# Reading side-chain changes in a minibinder against a Steitzviridae coat protein

The binder covers a β-sheet face of this Steitzviridae coat protein, along with neighboring helices and loops. The 93-residue minibinder lays its first helix across the sheet, pairs a strand with the sheet's edge, and rests its second helix against the target's helical side.

Target: MLADPITIAANAPTPSLVFKVVKADGYGSERRDAGGIYSLVITHEDGKGKTANRHYVKISETKDAVNPYTGGTSKQTATVSLSVSRPAFGWTTANIVDLIEALMDTLNDAEFTPSNLVQFQS

Starting binder: SVEAFIELAVRALRILVQLEEIMRELVGGSGPFTLDVSLDVSDDDGELSASLDETFTFDADASAEQNRARARRQFRRGIRRYLRQLRRILRRH

A model of the two together, with the target as the first chain:
Amino acid sequence: MLADPITIAANAPTPSLVFKVVKADGYGSERRDAGGIYSLVITHEDGKGKTANRHYVKISETKDAVNPYTGGTSKQTATVSLSVSRPAFGWTTANIVDLIEALMDTLNDAEFTPSNLVQFQS
Amino acid sequence: SVEAFIELAVRALRILVQLEEIMRELVGGSGPFTLDVSLDVSDDDGELSASLDETFTFDADASAEQNRARARRQFRRGIRRYLRQLRRILRRH
């Protein structure tokens, strides 16, 4: 199914991500990068006897931030996930790829370009 | 610390592009379905946080173009709300 490792191309400012399997079974997997900063969780739920299939993918990034006044650290965590739920049977001709591409097209619109997003950085 | 938080939040928004690559390999099919997009950024003490949560249900009775346009409008509004949260954090310092 999915490779080990999974290598995902860079998308600035996000670097290329290489995820090695640390746990897997018939229902999903957990992967981590070599540095332990990123994790990838993939879960599948088959609709055997149920009305829906579910596919779930999540990437988490945890970053330590140092408090310049105390020298102490705190952790900041970002979690990004996509989930698709659909009937086990009775599929129609809707294209999930088109929907995901609409999200990506939105993120790449001029309003949300890297230059406009950088305006939020200090 | 606010600067690091904002950098993480901007990076998280772009990670959605990388998640798309993976989800495309997982699903491959079509049909009436719900797509959930979730993005959450926070620090340990909860003083800084921002989130984006959008759920879109594909309408099998609408054309592919109509579903795409509706999803795009919804995602644009969600992303704008997320960016407003980041702007408020920057103003507070």

All structures and binding effects here are computed, and none has been tested experimentally. Each candidate is compared with the parent sequence, meaning the best design so far. Changed residues always belong to the binder, and the residues they contact belong to the target.

## 1. Position 26

The first candidate has phenylalanine in place of Leu26, a first-helix residue touching the target's Leu2, Ile42 and His44. Predicted affinity is about the same, so leucine stays. The ring keeps those partners and reaches His55 and Val57, but small losses elsewhere may offset this.

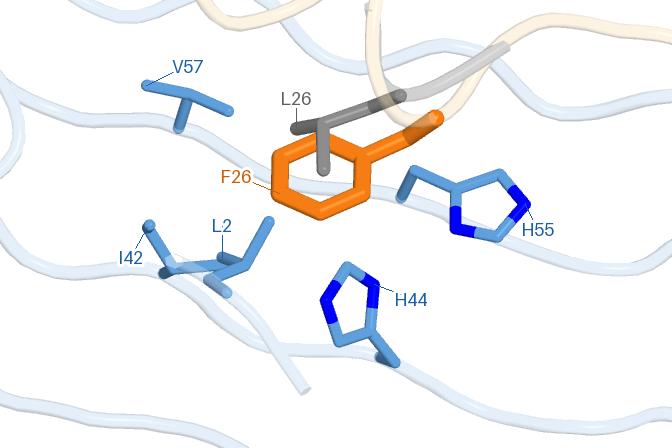
Phenylalanine (orange) replaces Leu26 (gray) beside target Leu2, Ile42, His44, His55 and Val57 (blue). The close-ups each come from a single predicted structure, whose polar contacts are dashed; the text follows the consensus of the predictions, so the two can differ.

## 2. Positions 5 and 15

Along the first helix, valine goes in place of Phe5, which lies against Gln76, and leucine in place of Ile15, which contacts Thr14, Ile59 and Val80. The pair has lower predicted affinity and is dropped. Val5 loses a backbone hydrogen bond to Gln76, and Leu15 retains only Val80. Either change could be responsible.

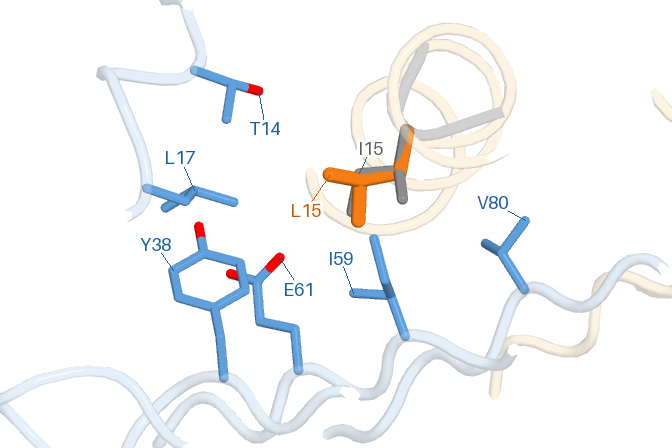
Leucine replaces Ile15 near target Thr14, Ile59 and Val80.

## 3. Positions 19 and 90

Proline in place of Leu19 alters a residue nestled against the sheet at Val57 to Ile59 and Val80 to Leu82. Valine in place of Leu90 shortens a second-helix contact with Phe120. Predicted affinity is lower, and neither is kept. Pro19 reaches only Val57 and Leu82, while Val90 hardly meets Phe120. Proline lacks a backbone NH and may distort the helix, though the effects cannot be separated.

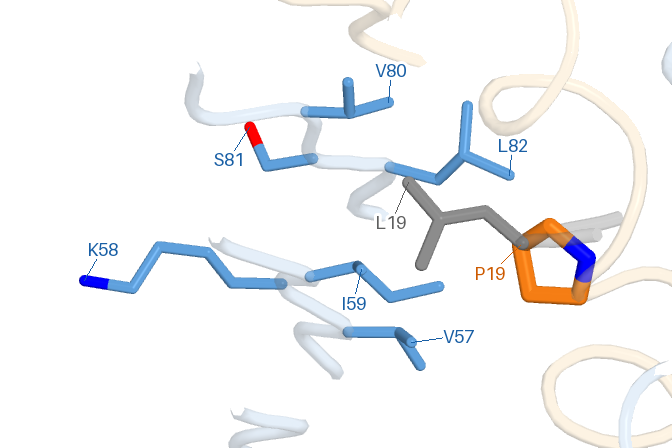
Proline replaces Leu19 over target Val57, Ile59, Val80 and Leu82.

## 4. Positions 12 and 23

This candidate carries glutamate in place of Ala12, which grazes Ala78 and Val80, and isoleucine in place of Met23, which contacts His55, Val57, Leu82, Val84 and Ile100. Predicted affinity is far lower, with no reliable bound arrangement, and both are discarded. A buried charge could be the cause, as could swapping flexible methionine for a β-branched residue.

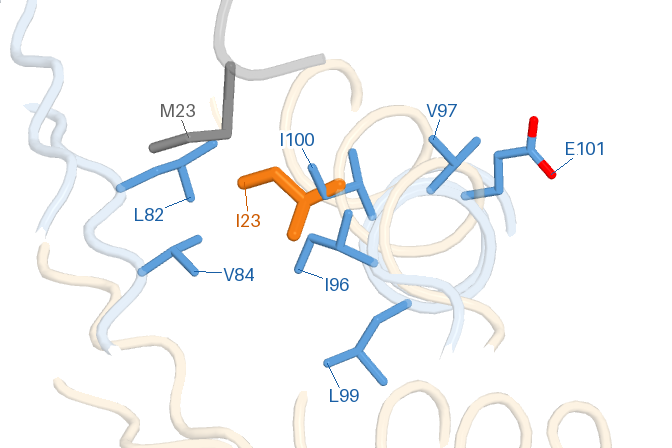
Isoleucine replaces Met23, overlaid on the parent's pose, near target Leu82, Val84 and Ile100.

## 5. Position 14

Serine goes in place of Arg14, which touches Pro13 and hydrogen-bonds to Asn11, Asn108 and the Leu107 backbone. Predicted affinity is higher, making this the parent sequence. Ser14 hydrogen-bonds to Thr14 and to both the side chain and backbone of Asn11. A short polar residue probably lets this target loop settle closer to the helix.

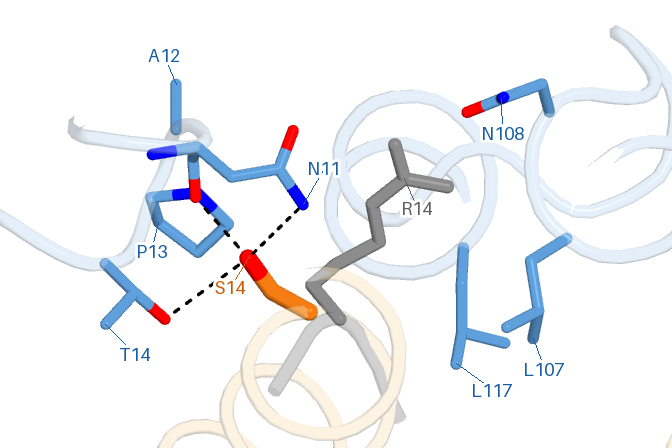
Serine replaces Arg14 beside target Asn11, Pro13, Thr14 and Asn108.

## 6. Position 39

On the pairing strand, phenylalanine in place of Leu39 enlarges a side chain touching Val80. The candidate is set aside with lower predicted affinity. The ring finds no new partner, and the binder's Arg76 loses contact with Thr106. The bulk may disturb the binder's own packing.

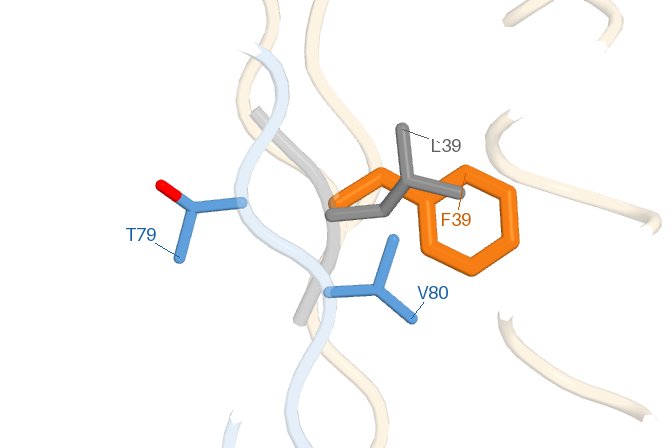
Phenylalanine replaces Leu39 next to target Thr79 and Val80.

## 7. Position 16

Tyrosine in place of Leu16 changes a residue surrounded by Val80, Leu82, Leu103 and Leu107. Predicted affinity is far lower and the binder's placement becomes uncertain, so leucine remains. This greasy pocket probably has neither room for the ring nor a partner for its hydroxyl.

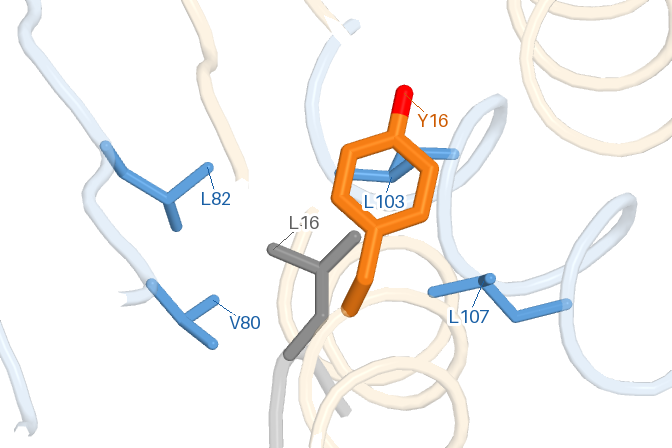
Tyrosine replaces Leu16, overlaid on the parent's pose, among target Val80, Leu82, Leu103 and Leu107.

## 8. Position 71

In the second helix, methionine goes in place of Ala71, which only brushes Leu99 and Ala102. No dependable complex emerges, predicted affinity is far lower, and the change is dropped. Alanine's light contact may reflect a tight space that a longer side chain would wedge open.

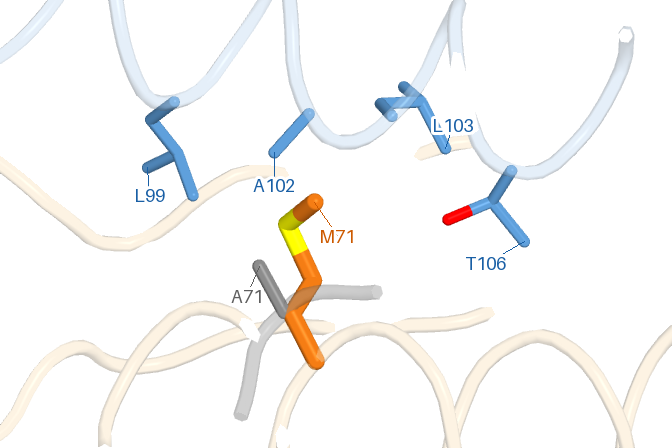
Methionine replaces Ala71 facing target Leu99, Ala102, Leu103 and Thr106.

## 9. Position 20

Leucine in place of Glu20 removes a first-helix charge lying against Ile100 and Met104. With higher predicted affinity, this becomes the parent sequence. Leu20 keeps both partners and adds Leu82 and Leu103. It likely completes the hydrophobic packing between the target's sheet and helix, while avoiding the cost of stripping water from a carboxylate.

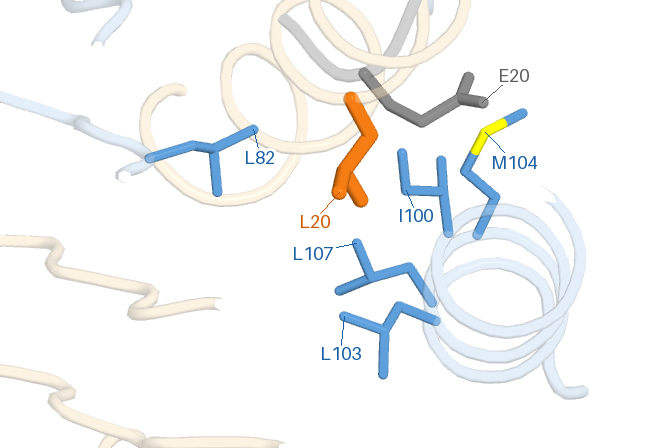
Leucine replaces Glu20 among target Leu82, Ile100, Leu103 and Met104.

## 10. Position 1

Glycine goes in place of Ser1, whose backbone hydrogen-bonds to Gln76. Predicted affinity is essentially unchanged, and serine is retained. Glycine makes the same bond, suggesting that the side chain matters little.

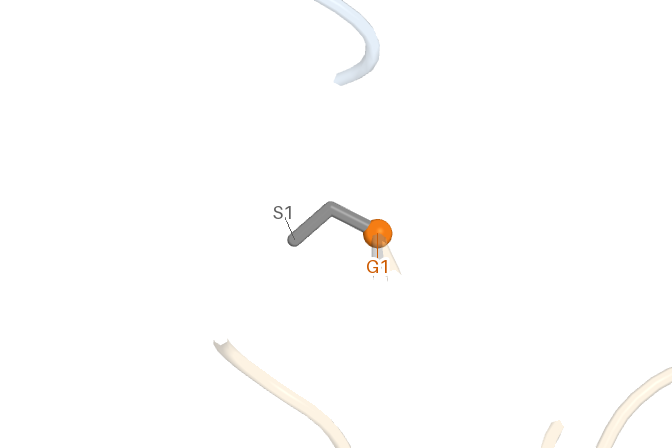
Glycine replaces Ser1, with no target residue close enough to be drawn.

## 11. Positions 8 and 36

Tyrosine in place of Leu8 changes a helix residue touching Glu61, Gln76, Thr77 and Ala78. It comes with glycine in place of Asp36, whose backbone pairs with Ser83. Predicted affinity is far lower, and both are left behind. Tyr8 gains hydrogen bonds to Glu61, Gln76 and Ala78, but the binder's Ser1 and Phe5 lose their hold on Gln76. Gly36 still pairs. The ring may displace the helix tip, or glycine may loosen the strand.

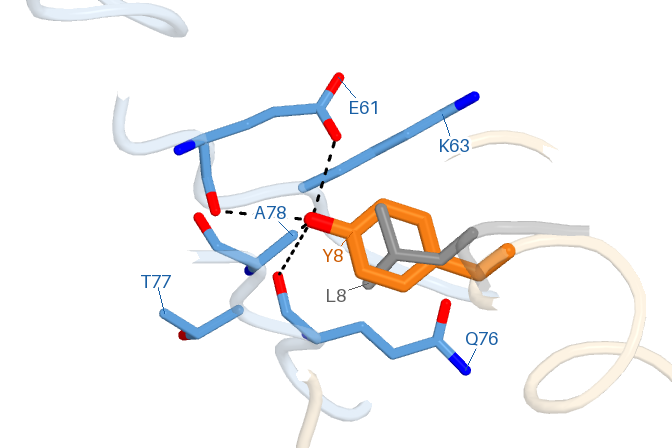
Tyrosine replaces Leu8 beside target Glu61, Lys63, Gln76, Thr77 and Ala78.

## 12. Position 19

Alanine in place of Leu19 trims the side chain that spans Val57 to Ile59 and Val80 to Leu82. Predicted affinity holds about level, and the parent sequence stands. Ala19 touches only Ile59 and Leu82, but the binder's Ile22 now reaches Val57 and its Met23 reaches Tyr56. These neighbors may compensate.

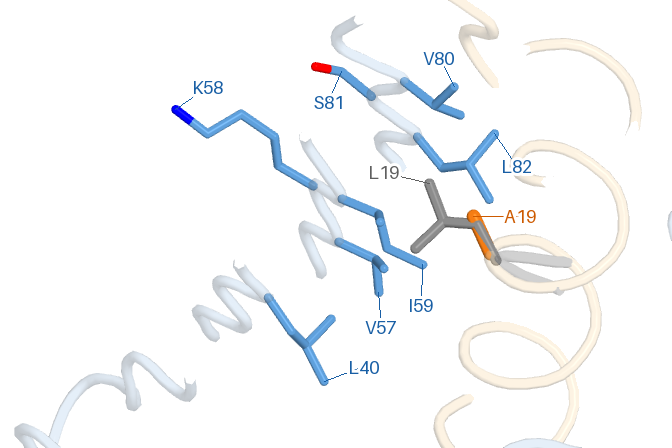
Alanine replaces Leu19 above target Val57, Ile59, Val80 and Leu82.

## 13. Positions 7 and 19

Here alanine goes in place of Glu7, a first-helix residue skimming Gln121, and tryptophan in place of the sheet-facing Leu19. The combination has far lower predicted affinity and is discarded. Ala7 has no consistent partner, and Trp19 loses Val57 and Leu82. Crowding by the indole is plausible, although the change at position 7 may contribute.

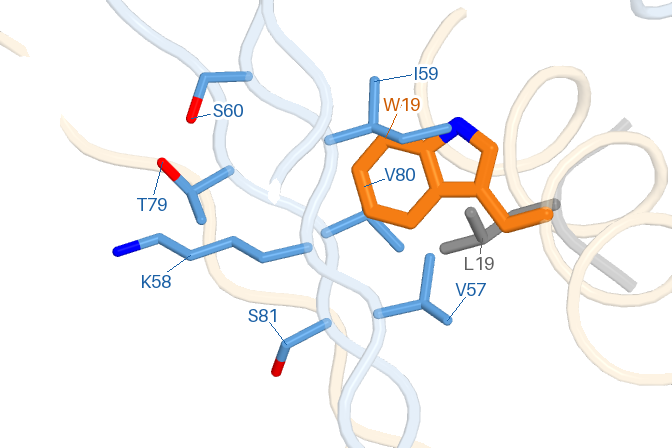
Tryptophan replaces Leu19 against target Lys58, Ile59, Val80 and Ser81.

## 14. Positions 15 and 25

Leucine in place of Ile15, which now touches Ile59 and Val80, is paired with arginine in place of Glu25, a first-helix residue with no lasting target contact. Predicted affinity is higher, and both enter the parent sequence. Leu15 adds Thr14 and Tyr38, while Arg25 hydrogen-bonds to the Thr7 backbone. Either may help. Leu15 packed less widely in candidate 2, so its fit seems to depend on the surrounding sequence.

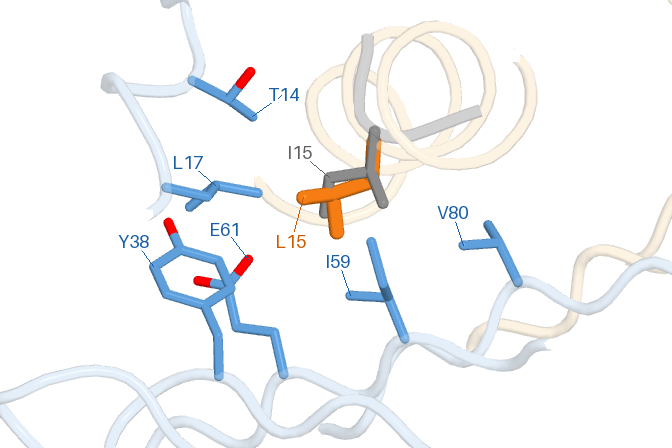
Leucine replaces Ile15 among target Thr14, Tyr38, Ile59 and Val80.

## 15. Position 19

Alanine in place of Leu19 is tried on the updated parent sequence, where leucine covers the same stretch of sheet. Again predicted affinity barely moves, and leucine stays. Ala19 keeps Ile59 and Leu82, and the same neighboring contacts appear. Leucine's broad reach here seems dispensable.

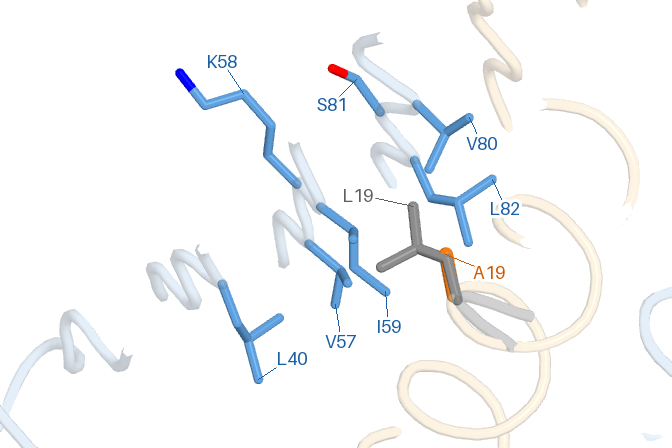
Alanine replaces Leu19 near target Val57, Ile59, Val80 and Leu82.

## 16. Positions 18 and 20

Arginine goes in place of Gln18, a first-helix residue touching Ile8, Asn11 and Leu17 and hydrogen-bonding to Thr14 and the backbones of Ala9 and Pro15. Glutamate returns in place of Leu20, which sits among Leu82, Ile100, Leu103 and Met104. Predicted affinity is far lower, so neither is kept. Arg18 loses the Thr14 and Pro15 bonds, and Glu20 loses Leu82 and Leu103. Undoing candidate 9 probably explains part of the drop, but arginine's share is unknown.

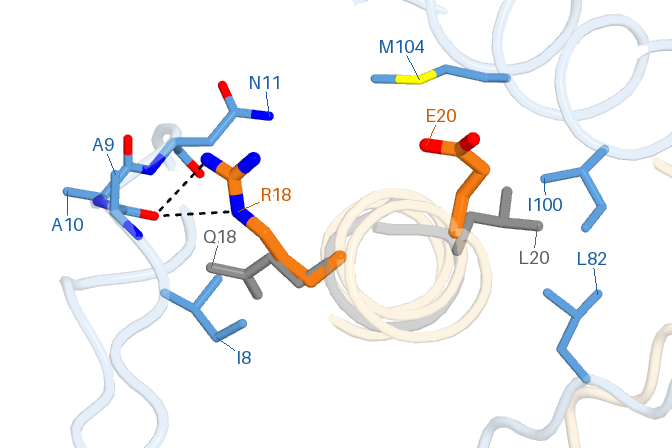
Arginine replaces Gln18 and glutamate replaces Leu20, near target Ile8, Ala9, Asn11, Leu82, Ile100 and Met104.

## 17. Position 36

Threonine goes in place of Asp36, the strand residue paired with Ser83. Predicted affinity is similar, and aspartate remains. The pairing persists, as expected for a bond between backbones.

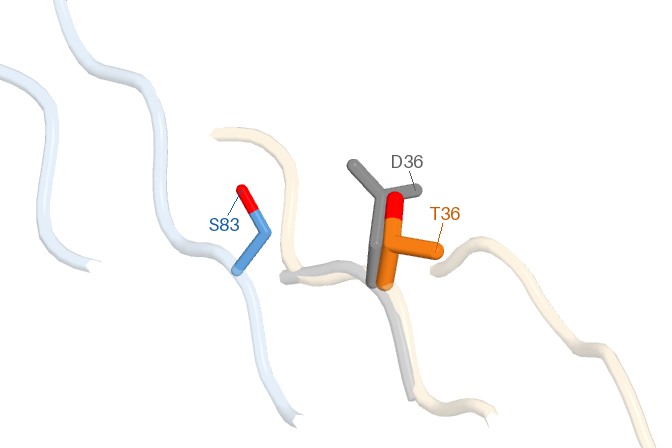
Threonine replaces Asp36 opposite target Ser83.

## 18. Positions 21 and 76

Alanine goes in place of both Glu21, which lightly touches Ile8 and Met104 from the first helix, and Arg76, a second-helix residue salt-bridged to Asp109. With no clear difference in predicted affinity, the parent sequence is unchanged. Ala21 still grazes Met104, while Ala76 gives up the bridge and touches Phe112. That charge pair appears nonessential, though the changes could offset each other.

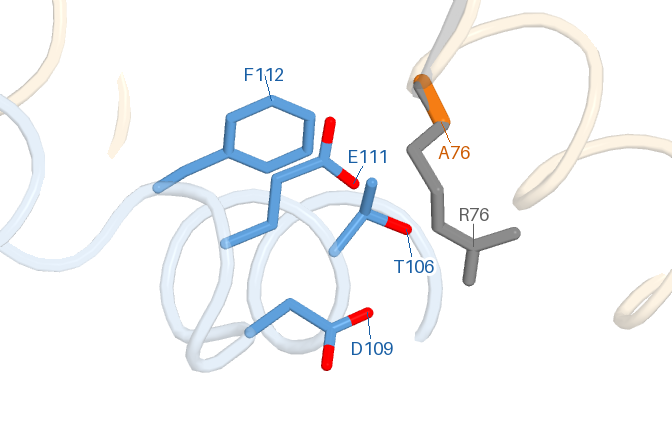
Alanine replaces Arg76 near target Thr106, Asp109, Glu111 and Phe112.

## What this target wants from a binder

The best design is candidate 14, carrying Ser14, Leu15, Leu20 and Arg25. Its predicted affinity is far higher than the starting binder's, and its interface is modeled with confidence.

Final binder: SVEAFIELAVRALSLLVQLLEIMRRLVGGSGPFTLDVSLDVSDDDGELSASLDETFTFDADASAEQNRARARRQFRRGIRRYLRQLRRILRRH

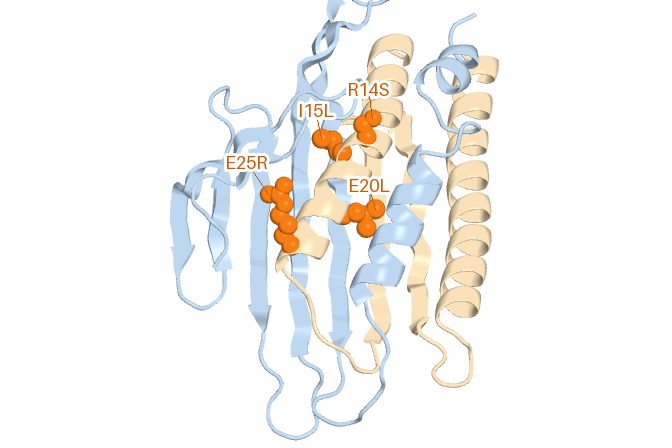
The final complex shows the target in pale blue, the binder in pale orange and the changed side chains as orange spheres.

The predictions favor a hydrophobic first-helix face, with binder Leu16, Leu20 and Met23 filling the space between the target's sheet and helix. Toward the target's Asn11 loop they favor a small polar residue at 14, alongside the hydrogen-bonding Gln18. Leu15 and Arg25 are supported only as a pair.

The modeled interface also rests on backbone pairing along binder residues 34 to 44, and on Phe75, Ile79 and Leu83 covering the target's helical side, although these three go unvaried. Positions 1, 19, 26 and 36 tolerate glycine, alanine, phenylalanine and threonine, respectively.

The predictions argue against extra bulk at 16, 39 and 71, and against glutamate at 20. Glutamate at 12, tyrosine at 8 and proline or tryptophan at 19 are suspect, but appear only alongside other changes. Throughout, matching a side chain's size and polarity to its site seems to count for more than simply adding contacts.